# Mutations at the interface between a nanobody and SdhE

## The starting complex

The starting design was a 115-residue nanobody set against helices and an N-terminal loop of SdhE, an FAD assembly factor from Alphaproteobacteria. Nothing was measured: every structure and outcome described here is a computational prediction.

Target sequence: MTVIPDSPDVVLRPKQKAVLFRAMRRTMSEVERIMQRFIAQELVHMDDVACDRFSELLNQSDADLWDWLTGIKTPPVSVNREDLHRLERYRRE

Starting nanobody: QVQLVESGGGLVQAGGSLRLSCAASGFTVSTYDIYWYRQAPGKEREWVAAILSDGDGTEYADSVKGRFTISRDNAKNTVYLQMNSLKPEDTAVYYCYVFTTRPYWGQGTQVTVSA

Modelled complex:
């Protein structure tokens, strides 16, 4: 069994860093918890196209994101529904 | 191995100051965004401040703007949180955080602000 140590040479790409920055600065606790779970599982596997889509999604306010994730409001057509669904998976405990 | 160790917490009266340290090992603090979070008993962690890898960019939660300053000493591989004008609502365990290939949290340092 090969142990792969965590290394300081592994650096997120600029578009991954942009997603991280937007995800980590949430002020609504419920949204922050979703973002922390999402980042932990998804970030290192995201390509630049996905990063661009998620950066735009994460530009939305916490209130809007929460309303869409909980179904209180229908998201606008401009919001990628599959991306929103990926986030919604991390809402449930 | 990535490790973050917070220190500098303690008991202080309202209006006082504390300086927290986050000593890093296993990575270079200048190449990663570093975040401070805090968690009061019975509450979820909340973001407090960030220092970005790309220069001197810093960001703060509205509740601490003007009172807290995040900084970095690359020679010591350490991030600091200077906390001034402390209030009882600042009472919490303070954590530093980095994401390299996965999230890493420090153990936390307790800050208690008495009225």

Residues are numbered sequentially along each chain, without an antibody numbering scheme. The nanobody used its framework as well as its three binding loops, CDR1 to CDR3. Its Tyr35 and Tyr97 lay against target Met24, Leu52 and Glu59 against target Phe21, and Phe99 in a hydrophobic patch. Binder Glu44 and Glu59 formed salt bridges with target Arg33 and Arg25, respectively, while CDR1 and CDR3 reached the N-terminal loop.

## The N-terminal loop and the helix bearing Phe21

The first variant changed Tyr32 to His in CDR1 and Thr101 to Asn in CDR3. The tyrosine had hydrogen-bonded to the backbone of target Pro8 and Val10, and the threonine had rested on Val10. The variant was a better predicted binder and became the best design so far. His32 kept only the Val10 bond, and Asn101 just grazed target Pro8 and Val44. These contacts did not explain the gain, and neither mutation could be credited alone.

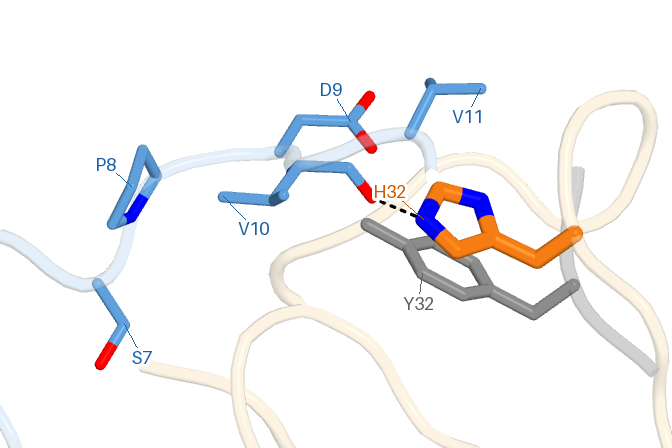
Tyr32 to His beside target Pro8, Val10 and Val11, with the old side chain gray, the new one orange and target residues blue. In every panel, a dashed line is a polar contact in that particular model; the text goes by what most predictions agree on, which may be fewer bonds.

In CDR2, Glu59, which now lay against target Phe21, was changed to Ala. By the model, this variant was far less likely to bind. No reliable placement was found, perhaps because alanine was too short to cover the ring and lacked a charge to complement nearby target Arg25.

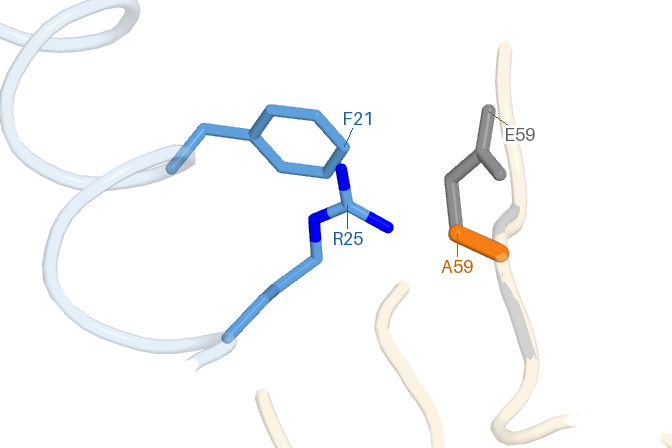
Glu59 to Ala near target Phe21 and Arg25, with the variant laid onto the earlier design's pose.

Asp33 to Val altered a CDR1 residue that only brushed target Lys17. The result was a much poorer predicted binder, with no dependable docking position. So light a contact hardly accounted for this, although an acid near the lysine may have been electrostatically useful.

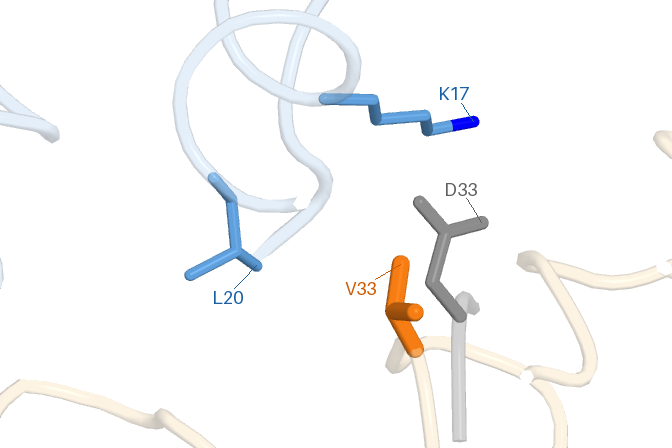
Asp33 to Val near target Lys17 and Leu20.

The next variant paired Gly26 to His with Tyr35 to Gln, both in CDR1. The glycine had skimmed target Ser7 and Pro8, whereas the tyrosine had covered target Leu20 and Met24 and hydrogen-bonded to the backbone of Phe21. Binding became far less likely, by the model, and the arrangement of the complex was uncertain. Loss of the aromatic ring was a plausible cause, but replacing a flexible glycine could also have contributed.

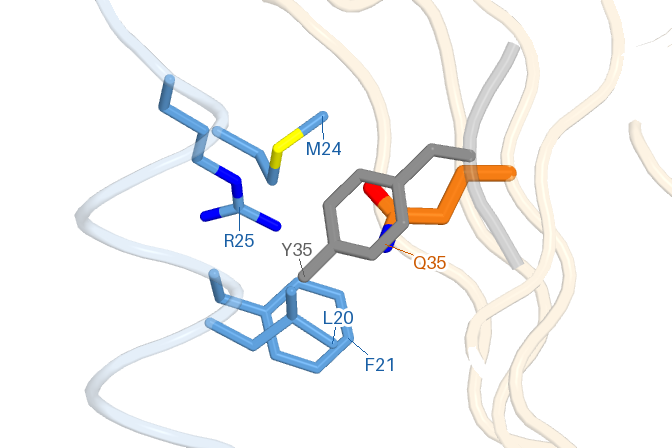
Tyr35 to Gln among target Leu20, Phe21, Met24 and Arg25.

## CDR3 and the hydrophobic patch

Phe99, nestled in CDR3 among target Leu12, Leu20, Ile39 and Leu43, was changed to Pro. This made a far poorer predicted binder that the model could not place with confidence. Proline probably left the patch unfilled, and it may also have distorted the loop's backbone.

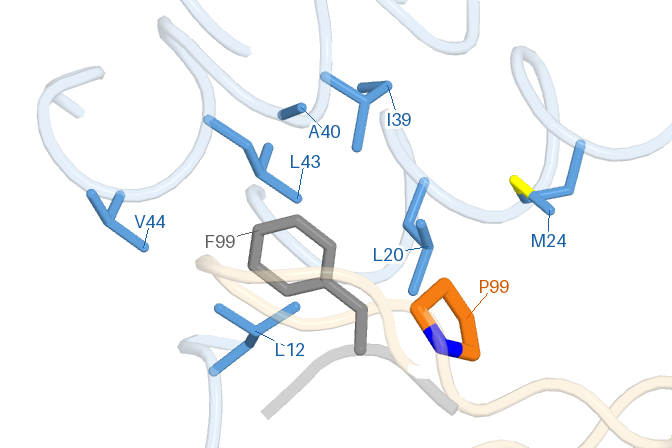
Phe99 to Pro beside target Leu12, Leu20, Ile39 and Leu43, with the variant laid onto the earlier design's pose.

Tyr104 to Trp enlarged a CDR3 residue that had met target Asp6 at the start but had no persistent contact in the best design so far. The variant was about as likely to bind, by the model, and was not retained. Tryptophan also stayed clear of the target, so its extra surface apparently had nothing to bury.

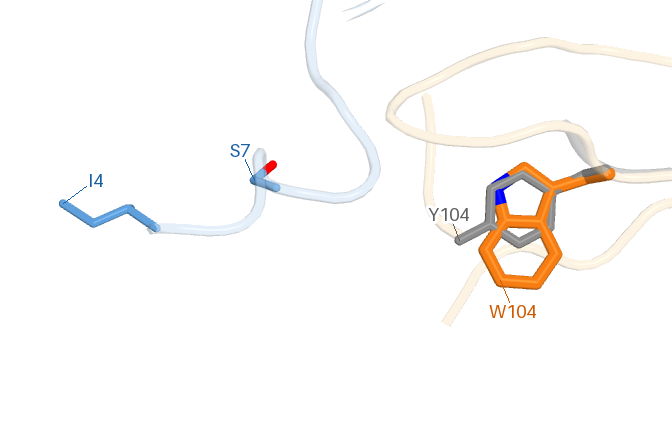
Tyr104 to Trp, shown with target Ile4 and Ser7.

The neighbouring Pro103, which sat against target Ala40, was changed to Ile. The model judged this variant much less likely to bind and gave it no trustworthy position. Both side chains are nonpolar, so the loss may have reflected isoleucine's bulk or the removal of proline's restraint on the loop.

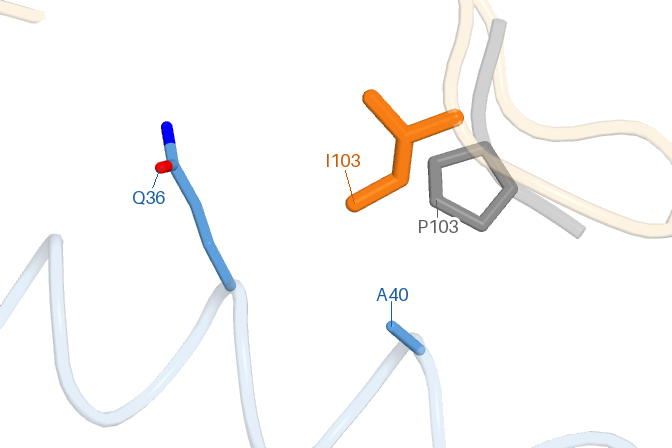
Pro103 to Ile near target Gln36 and Ala40.

Tyr97 to Val and Thr100 to Ser then shortened two CDR3 side chains. The tyrosine had pressed on target Met24, and the threonine had lightly touched target Val10 and Leu12. Together they gave a far poorer predicted binder with no settled orientation. Valine may have been unable to reach the methionine, although its effect was not separated from that of the serine.

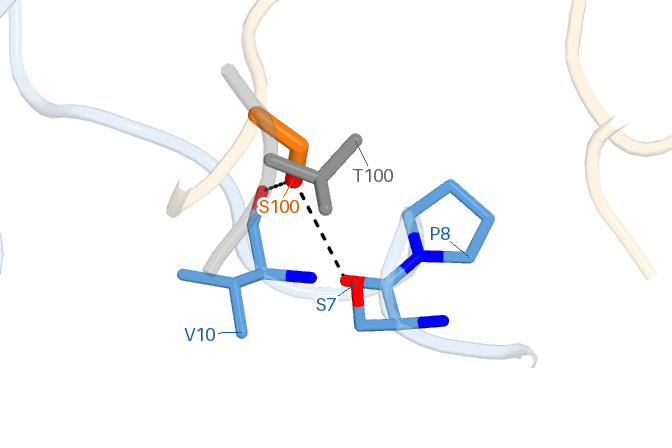
Thr100 to Ser near target Ser7, Pro8 and Val10.

Gly26 to Ala was combined with Phe99 to Tyr, changing the glycine at the fringe of target Ser7 and Pro8 and the ring within the hydrophobic patch. This variant was less likely to bind, by the model. It docked differently, with Tyr99 against target Asp52, Arg53 and Glu56 and Ala26 making no lasting contact. A hydroxyl may have been unwelcome in the nonpolar patch, though the alanine could have shared responsibility.

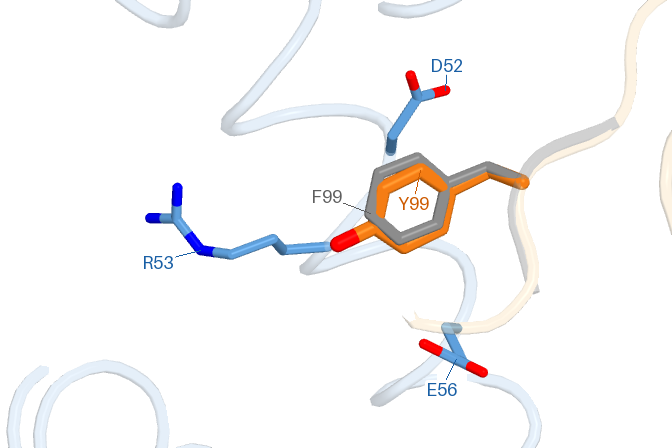
Phe99 to Tyr beside target Asp52, Arg53 and Glu56, with the old binder laid onto the new pose.

## CDR1 and the residues around target Met24

His32, hydrogen-bonded to the backbone of target Val10, was changed to Asn. The variant was neither a better nor a poorer predicted binder, and histidine was kept. Asn32 had no consistent contact with the target, which suggested that the bond contributed little.

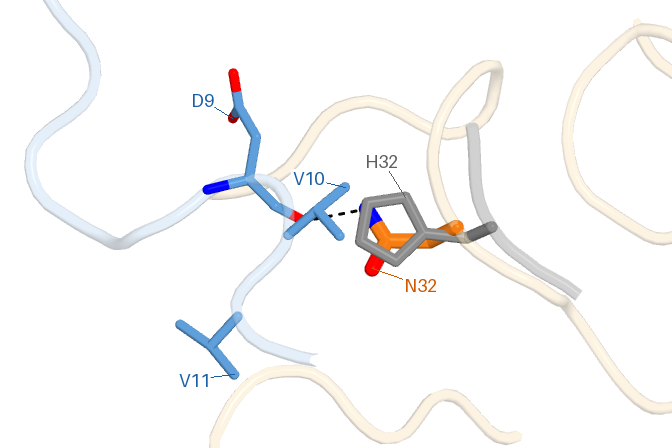
His32 to Asn beside target Asp9, Val10 and Val11.

Tyr35 to Met came with Tyr104 to Pro. Tyr35 had engaged target Leu20, Met24 and the backbone of Phe21, while Tyr104 had no regular partner. By the model, the pair made binding far less likely, and no clear complex emerged. Methionine is hydrophobic but lacks tyrosine's flat ring and hydroxyl, which may have mattered; the proline could equally have bent CDR3.

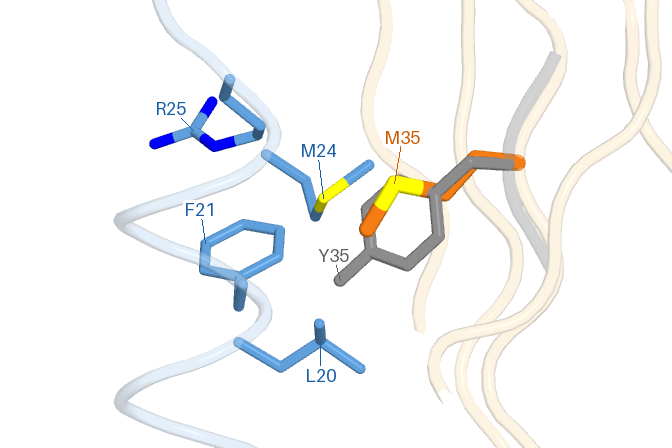
Tyr35 to Met near target Leu20, Phe21 and Met24, with the variant laid onto the earlier design's pose.

Tyr97 to Phe removed the hydroxyl from the CDR3 ring lying on target Met24. A better predicted binder resulted, and it became the best design so far. Phe97 preserved the methionine contact. The hydroxyl had made no hydrogen bond to the target, so removing it may have avoided the cost of burying an unpaired polar group.

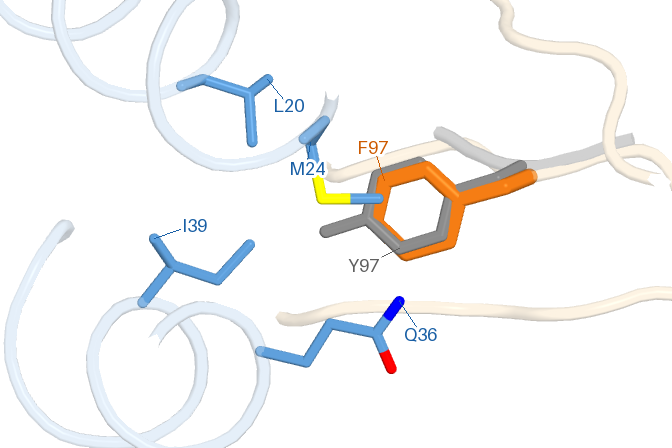
Tyr97 to Phe among target Leu20, Met24, Gln36 and Ile39.

The new Phe97, still against target Met24, was then changed to Gln. This variant was far less likely to bind, by the model, and its position on the target was unresolved. A flexible, polar amide was presumably a poor substitute for an aromatic face beside methionine.

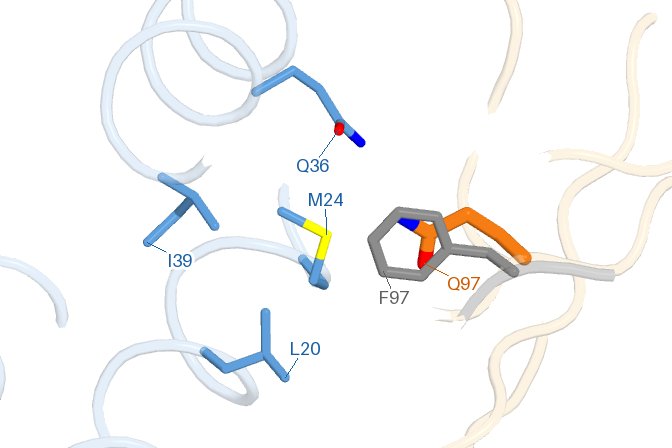
Phe97 to Gln among target Leu20, Met24, Gln36 and Ile39.

In CDR1, Thr31 to Lys accompanied Tyr35 to His. The backbone of Thr31 had hydrogen-bonded to target Lys17, and Tyr35 had lain across target Leu20 and Met24. The variant was a much poorer predicted binder and could not be docked reliably. Histidine may have been too small and polar for that surface, or the new lysine may have repelled target Lys17.

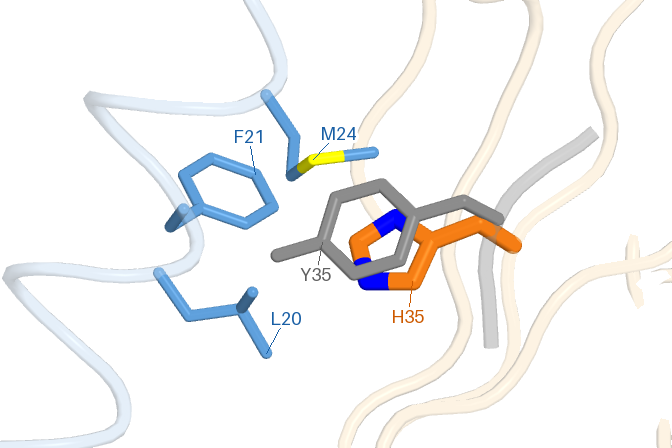
Tyr35 to His beside target Leu20, Phe21 and Met24.

## The three binding loops

Phe27 to Tyr in CDR1 was made together with Leu52 to Glu in CDR2. The phenylalanine had glanced off target Pro8 and Asp9, and the leucine had leaned on target Phe21. The model rated the variant far less likely to bind and found no convincing placement. A charge replacing a hydrophobic contact seemed the likelier cause, but this pair alone could not establish it.

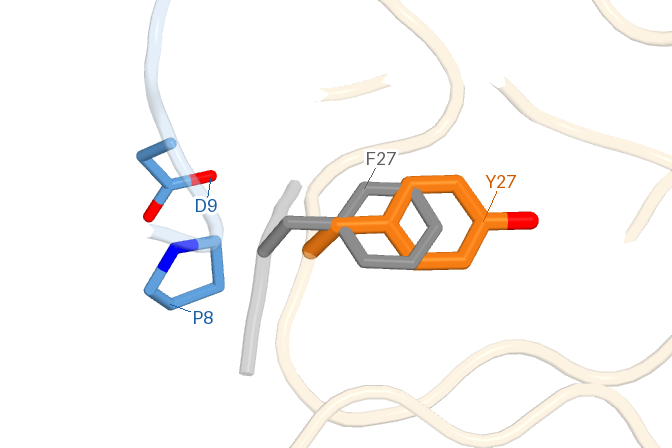
Phe27 to Tyr near target Pro8 and Asp9.

Another variant joined Gly26 to Asn with Phe99 to His. The glycine had been in marginal contact with target Pro8 and Asp9, and the phenylalanine had occupied the hydrophobic patch. It was a poorer predicted binder. Asn26 grazed Asp9, while His99 still met target Leu12, Leu20, Ile39 and Leu43. The more polar ring may have gained less from the same contacts, although a cost from losing glycine was not excluded.

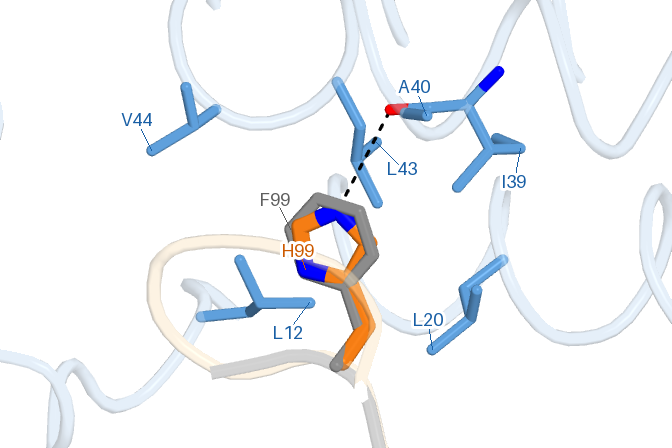
Phe99 to His among target Leu12, Leu20, Ile39 and Leu43.

Thr31 to Asn in CDR1 was paired with Gly55 to Leu in CDR2. Thr31 had bonded through its backbone to target Lys17, and Gly55 had stood clear of the target. By the model, this variant was more likely to bind, and it became the best design so far. Asn31 kept the Lys17 bond and added a contact with target Val11, while Leu55 remained out of contact. Binder His32 traded its Val10 bond for contact with Val11, and binder Asn101 settled against target Pro8, forming a hydrogen bond between their backbones. A closer fit to the N-terminal loop may have explained the gain, but neither mutation was tested alone.

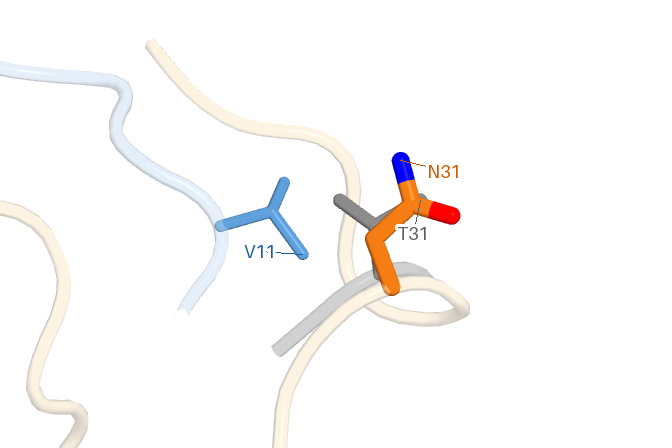
Thr31 to Asn beside target Val11.

In CDR3, Phe97 to Leu was combined with Thr100 to Ile. The ring had rested on target Met24, and the threonine now hydrogen-bonded to the backbone of target Pro8. They yielded a far poorer predicted binder whose placement was doubtful. Leucine may have matched the methionine less well than a ring, and isoleucine had no hydroxyl for hydrogen bonding; either could have been responsible.

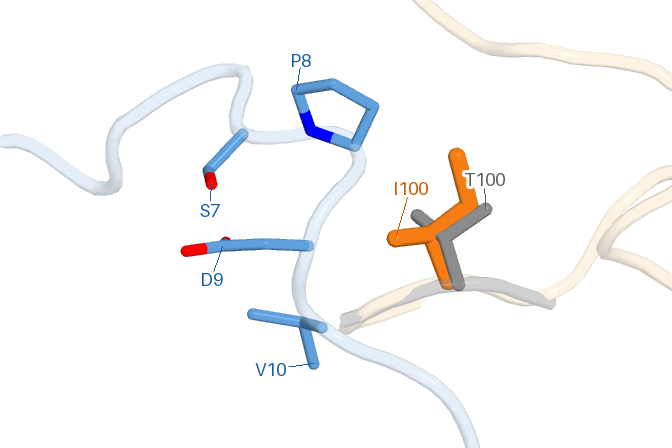
Thr100 to Ile beside target Ser7, Pro8, Asp9 and Val10.

Phe27, by then lying against target Asp9, was changed to Tyr on its own. The variant was no more or less likely to bind, by the model, and was set aside. Tyr27 kept the same contact. This tolerance pointed to Leu52 to Glu as the damaging mutation in the earlier pair, although the background had since changed.

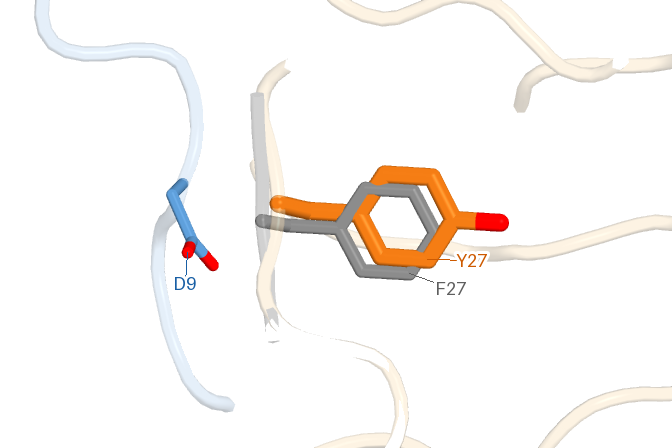
Phe27 to Tyr beside target Asp9.

## What SdhE wants from a binder

The best design overall carried Thr31 to Asn, Tyr32 to His, Gly55 to Leu, Tyr97 to Phe and Thr101 to Asn. It was a far better predicted binder than the starting nanobody, though its modelled interface was only moderately confident.

Final nanobody: QVQLVESGGGLVQAGGSLRLSCAASGFTVSNHDIYWYRQAPGKEREWVAAILSDLDGTEYADSVKGRFTISRDNAKNTVYLQMNSLKPEDTAVYYCFVFTNRPYWGQGTQVTVSA

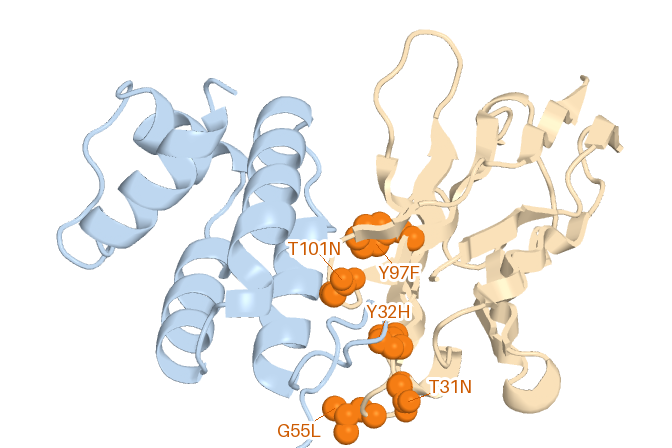
The final complex, with the target pale blue, the binder pale orange and side chains that differ from the start shown as orange spheres.

The predictions favored an aromatic core: binder Phe97 against target Met24, Phe99 in the patch formed by target Leu12, Leu20, Ile39, Leu43 and Val44, and Tyr35 across target Leu20 and Met24, bonded to the Phe21 backbone. Evidence for the ring at position 35 came only from paired mutations. Around this core, they favored keeping binder Glu59 and probably Leu52 beside target Phe21, Asp33 near target Lys17, and Pro103 against target Ala40. The framework contacts, including the salt bridge from binder Glu44 to target Arg33, were never varied.

Along the target's N-terminal loop, the preferred design placed polar side chains at binder positions 31, 32, 100 and 101, while positions 27, 32 and 104 each tolerated a conservative replacement. The predictions argued against making the core rings smaller or more polar, introducing proline into CDR3, removing the acids at binder positions 33 and 59, and, less directly, placing a charge at binder position 52.